# Mutating a nanobody against a Streptomyces DUF2690 protein

The target was a DUF2690 domain-containing protein from Streptomyces.

Target sequence: MVGLSSAALLLGTIAFTAPAAEASATGTCYGSSCTGVEPNGTTCASDAITAKQVTSGGRTIQLRYSPSCRAAWGKITGASVGDWISVSNSSGAYEERRVNSGSDQHTVMVNDAGITSSACGFRNETTLLACTGSY

Starting nanobody, numbered sequentially along the chain: QVQLVETGGGLVQPGGSLRLSCTASGFISDDDYMTWYRQAPGKQRELVAVIPDADIPFNYTDSVRGRFTISRDNTKNMVYLQMNSLKPEDTAVYYCNVNNNDSWGQGTQVTVSS

All structures and binding outcomes here came from computational prediction, and none was measured.

## CDR1 and the strand around target Ala130

The first variant carried Y33F, at a CDR1 tyrosine that lay against Leu128, Ala130 and Cys131 on a target strand. The mutation was predicted to strengthen binding, and this variant became the incumbent, the best design so far. Phe33 kept the same neighbours. Since phenylalanine is tyrosine without its hydroxyl, this nonpolar patch probably suited the ring but offered little to a polar tip.

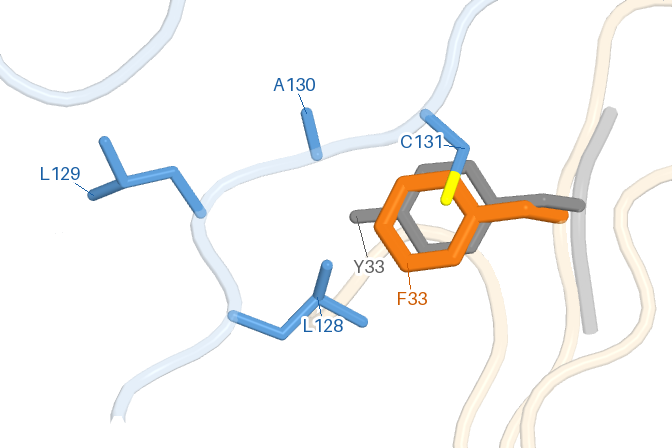
Y33F beside target Leu128, Ala130 and Cys131, with the old side chain in gray, the new one in orange and target residues in blue. These views use one predicted model apiece and draw its polar contacts as dashes; a bond that most other predictions lack is treated as absent in the text.

## CDR2 and the surface around target Ser90

I56N altered a CDR2 isoleucine that nestled among the target's Ser88, Asn89, Ser90, Thr116 and Ser117. It was predicted to be severely damaging, and the complex could no longer be modelled reliably. Asparagine is close to isoleucine in size, which suggested that nonpolar character or branched shape mattered, even among polar neighbours.

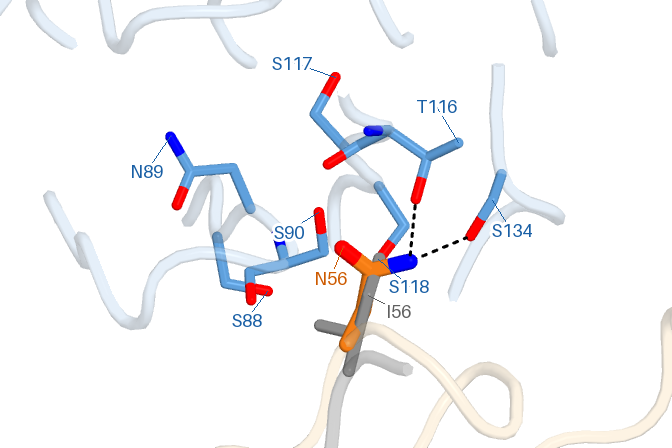
I56N with target Ser88, Asn89, Ser90, Thr116 and Ser117.

I56K put lysine in place of the same isoleucine. Binding was predicted to weaken sharply, with no trustworthy arrangement of the two proteins. The target residues around Ile56 included no acid to compensate for burying a positive charge, a possible reason for the loss.

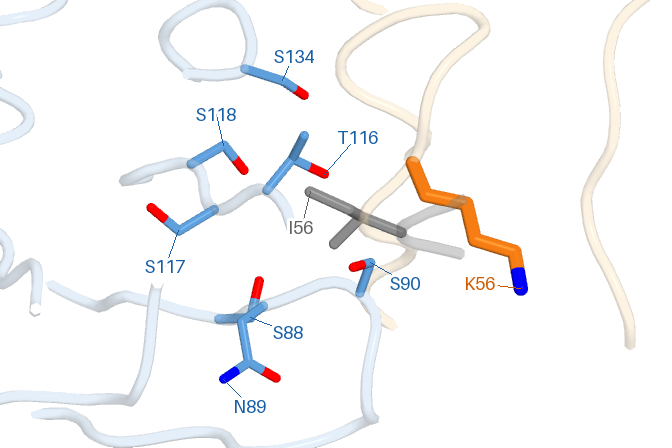
I56K near target Ser88 to Ser90 and Thr116 to Ser118.

The opposite charge came with I56E, again at the side chain lying between the target's Ser88 and Ser117. This too was predicted to be highly damaging, and the nanobody's placement was uncertain. With both charges disfavoured, the cost of stripping water from a polar group seemed a likelier explanation than the sign of the charge.

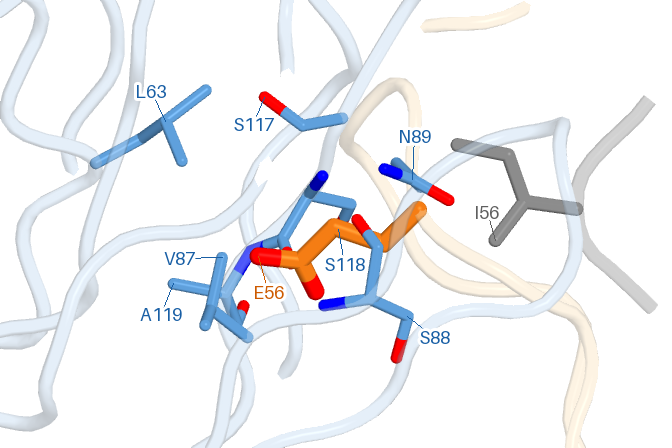
I56E overlaid on the incumbent's pose, with target Ser88, Asn89, Ser117 and Ser118.

Next door in CDR2, D55Q replaced an aspartate that only grazed the target's Ser90. The variant was predicted to bind more weakly than the incumbent. Gln55 brushed both Ser90 and Thr116 of the target, and these light contacts did not explain the decline.

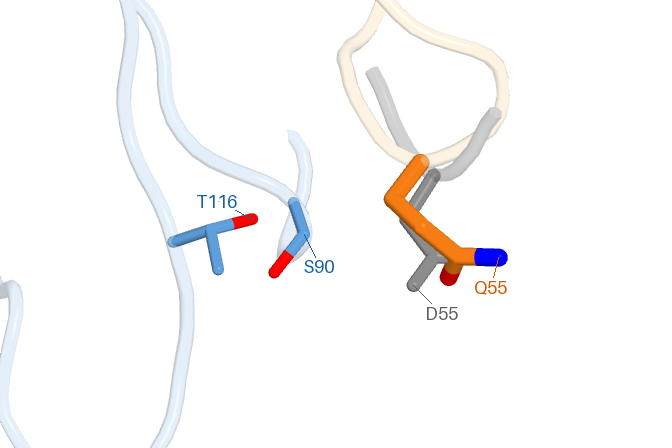
D55Q beside target Ser90 and Thr116.

I56Y exchanged the isoleucine resting on the target's Ser88 to Ser90 stretch for an aromatic residue. The prediction was a large weakening of binding, without a dependable model of the complex. Tyrosine offers plenty of nonpolar surface, but it is larger, flatter and tipped with a hydroxyl. Together, the substitutions here suggested a site fitted to a compact aliphatic side chain.

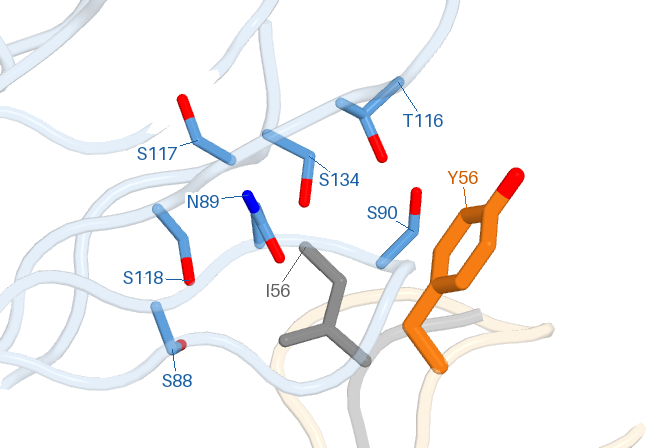
I56Y among target Ser88, Asn89, Ser90, Thr116 and Ser117.

## Across the CDR loops, from target Lys52 to Cys131

In CDR1, D31S changed an aspartate that formed a salt bridge with the target's Lys52. The mutation was predicted to be damaging. Ser31 made only a glancing contact with target Gly133. Short and neutral, serine could not replace the charge pair, and that loss probably accounted for the outcome.

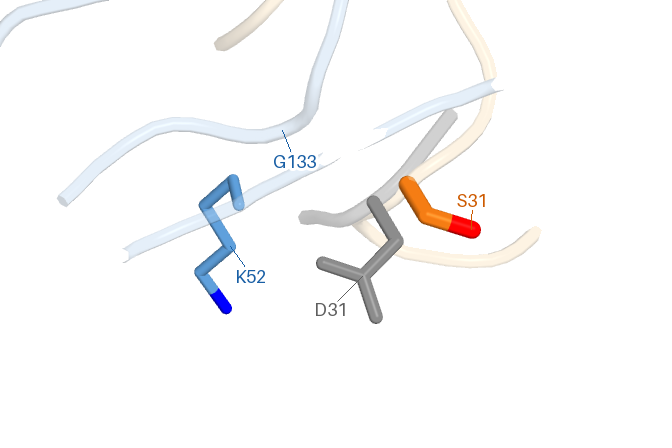
D31S with target Lys52 and Gly133.

F58A trimmed a CDR2 phenylalanine whose ring, in the incumbent, leaned on the target's Cys120. Binding was predicted to weaken greatly, and no convincing docked structure emerged. Alanine's methyl group would leave most of the ring's space empty, so the ring may have supplied important packing or supported the shape of CDR2.

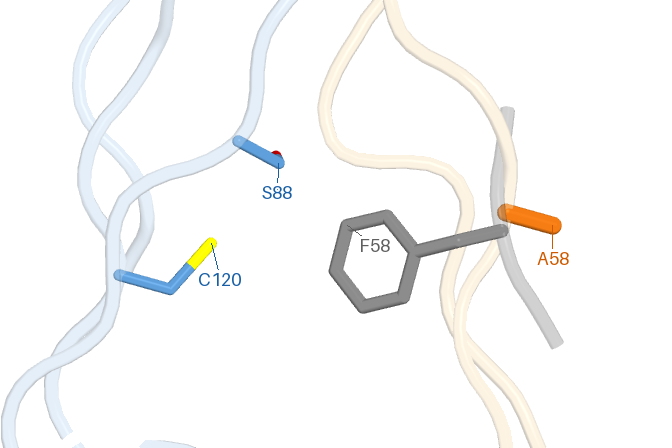
F58A near target Ser88 and Cys120.

D53Y affected a CDR2 aspartate that sat against Ser134, in a target loop, and hydrogen-bonded to it. This mutation was predicted to be strongly damaging, leaving the binding geometry unresolved. The bulky ring may not have fitted beside the loop, although this variant alone could not separate crowding from loss of the hydrogen bond.

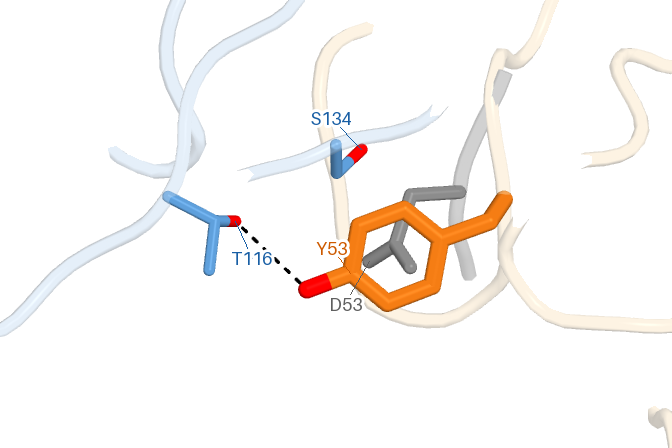
D53Y beside target Thr116 and Ser134.

In CDR3, N100F replaced an asparagine that hydrogen-bonded to the backbone of target Leu128. A steep weakening of binding was predicted, and the nanobody had no well-supported position. A phenylalanine side chain cannot form that bond and needs more room, and either could have outweighed any benefit of bringing a ring near a leucine.

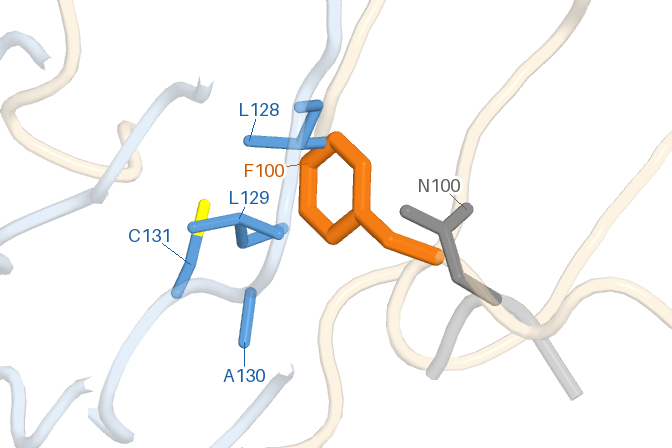
N100F overlaid on the incumbent's pose, with target Leu128 to Cys131.

P52D changed the CDR2 proline that rested on the target's Ser118. It was predicted to be very damaging, with no reliable complex to inspect. Proline restrains the backbone and presents a small nonpolar ring, so aspartate may have both loosened the loop and pressed a charge against the target.

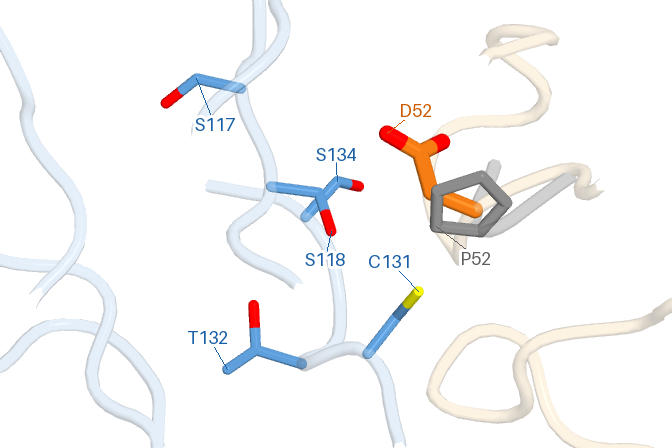
P52D overlaid on the incumbent's pose, with target Ser117, Ser118 and Cys131.

F33Q returned to the CDR1 ring covering the target's Leu128, Ala130 and Cys131. Glutamine was predicted to weaken binding substantially. The nanobody adopted a different pose, in which Gln33 hydrogen-bonded to the backbone of target Cys131. That bond apparently could not make up for the ring's packing, in line with the earlier preference for phenylalanine over the more polar tyrosine.

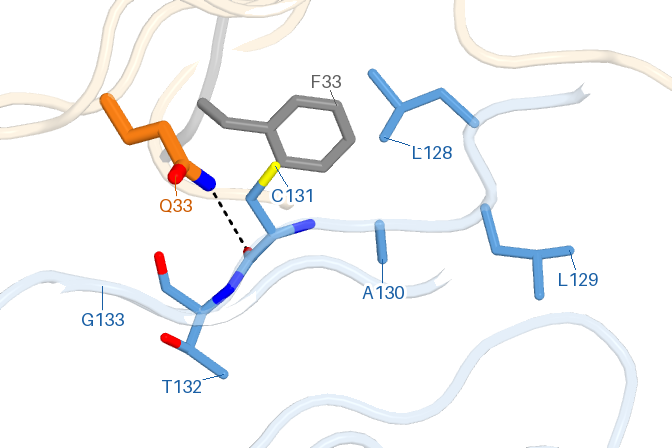
F33Q with target Leu128, Ala130 and Cys131.

## CDR2 and CDR3 near target Ser134, Ser118 and Leu128

D53S placed serine at the CDR2 position where aspartate packed against and hydrogen-bonded to the target's Ser134. The mutation was predicted to be advantageous, and the variant, which retained Y33F, became the new incumbent. Ser53 touched target Ser134 only lightly, so the hydrogen bond was evidently dispensable, and bulk became the likelier problem with tyrosine. A small neutral residue may have let the loop settle more closely. Consistent with this, the nanobody's Asp55 now packed against target Ser90 and hydrogen-bonded to target Thr116.

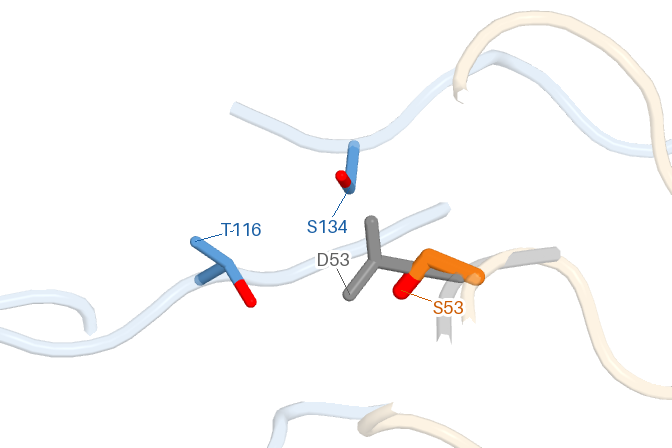
D53S beside target Thr116 and Ser134.

P52Q replaced the CDR2 proline, which in the new incumbent contacted both Ser118 and Cys131 of the target. The variant was predicted to bind far more weakly and could not be placed with confidence. Because glutamine is neutral, charge alone seemed unlikely to explain the earlier aspartate result. Proline's rigidity or compact shape was a more plausible requirement.

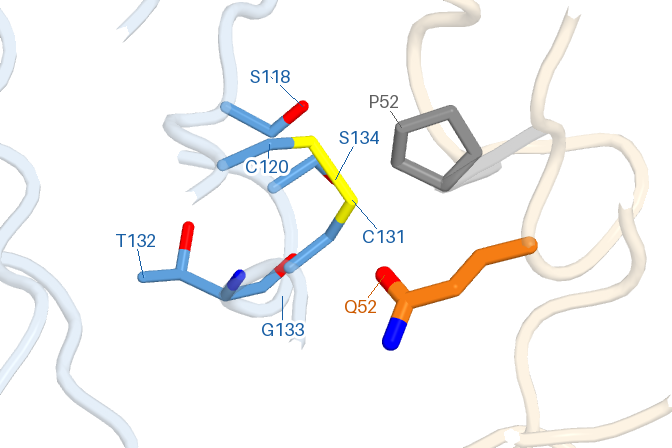
P52Q near target Ser118, Cys120 and Cys131.

N100R lengthened the CDR3 residue that hydrogen-bonded to the backbone of target Leu128. It was predicted to weaken binding, though Arg100 still made a hydrogen bond to that backbone. Keeping the bond may explain why the penalty was milder than with phenylalanine. The contacts did not reveal why arginine trailed asparagine, but its charge and flexibility were possible costs.

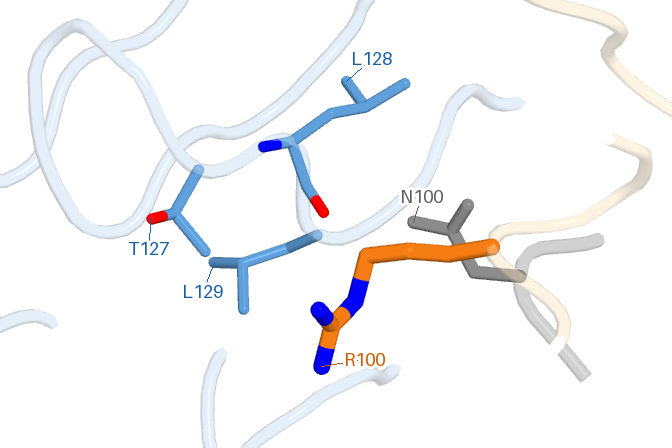
N100R with target Thr127, Leu128 and Leu129.

D55K reversed the charge of the CDR2 aspartate that now lay against target Ser90 and hydrogen-bonded to target Thr116. The change was predicted to be heavily damaging. Lys55 packed on Thr116 but lost the hydrogen bond and the Ser90 contact. Elsewhere, the nanobody's Asp31 gained a contact with target Gly133 and a hydrogen bond to the backbone of target Ser134, while its Pro52 reached target Cys120. Those additions did not rescue the variant. As glutamine had also been unfavourable in the earlier incumbent, a short acidic side chain seemed to suit position 55.

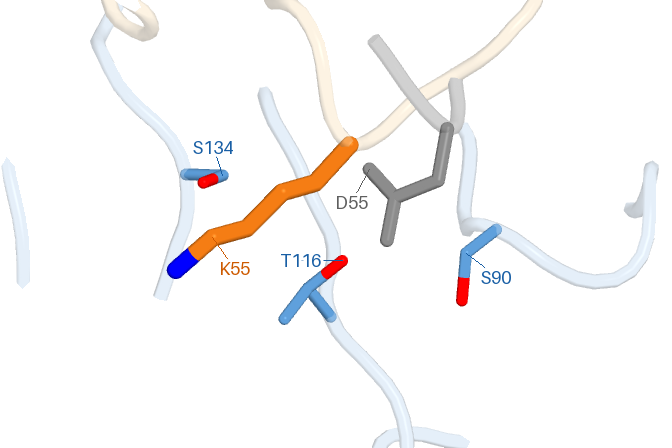
D55K with target Ser90, Thr116 and Ser134.

P52F substituted an aromatic ring for the proline lying against the target's Ser118 and Cys131. Binding was predicted to weaken drastically, and the model gave no credible placement. Charged, neutral polar and large nonpolar replacements had now all fared poorly, pointing to proline's backbone constraint, its snug fit, or both.

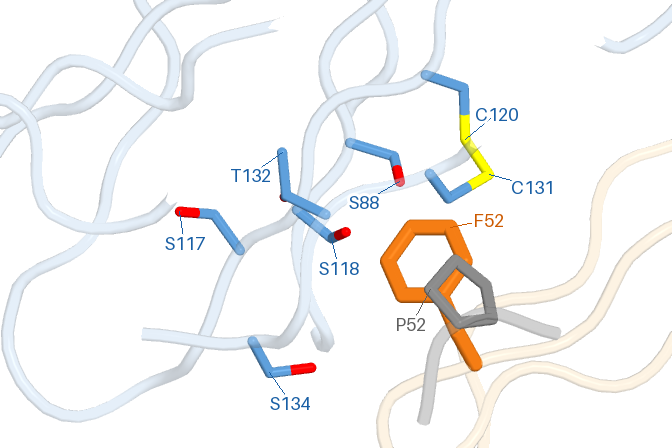
P52F among target Ser118, Cys120 and Cys131.

## The whole interface

The best design overall was Y33F+D53S. It was predicted to bind much more strongly than the starting nanobody, with moderate confidence in the modelled interface.

Final sequence: QVQLVETGGGLVQPGGSLRLSCTASGFISDDDFMTWYRQAPGKQRELVAVIPSADIPFNYTDSVRGRFTISRDNTKNMVYLQMNSLKPEDTAVYYCNVNNNDSWGQGTQVTVSS

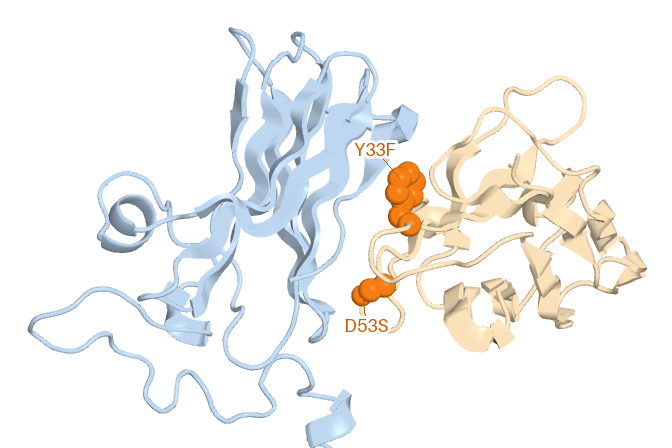
The final complex, with the target in pale blue, the nanobody in pale orange and the Y33F and D53S side chains as orange spheres.

The predictions favoured close, mostly nonpolar packing at the nanobody's main contact positions: Phe33 over the target's Leu128, Ala130 and Cys131, Pro52 against Ser118 and Cys131, Ile56 among Ser88 to Ser90, Thr116 and Ser117, and Phe58 on Cys120. The nanobody's Leu47 and Val50 also packed on target Leu128, and its Tyr60 met target Phe122 and the Glu125 backbone, but these positions were never varied.

Among the polar positions, the predictions favoured short side chains on the nanobody: Asp31 paired with target Lys52, Asp55 bonded to target Thr116, Asn100 bonded to the target's Leu128 backbone, and a small neutral Ser53 beside target Ser134. They argued against polar residues at nanobody positions 33 and 56, bulky rings at 52, 53, 56 and 100, and long basic residues at 55 and 100. Giving up the proline at 52, the ring at 58 or the charge at 31 was also predicted to weaken binding.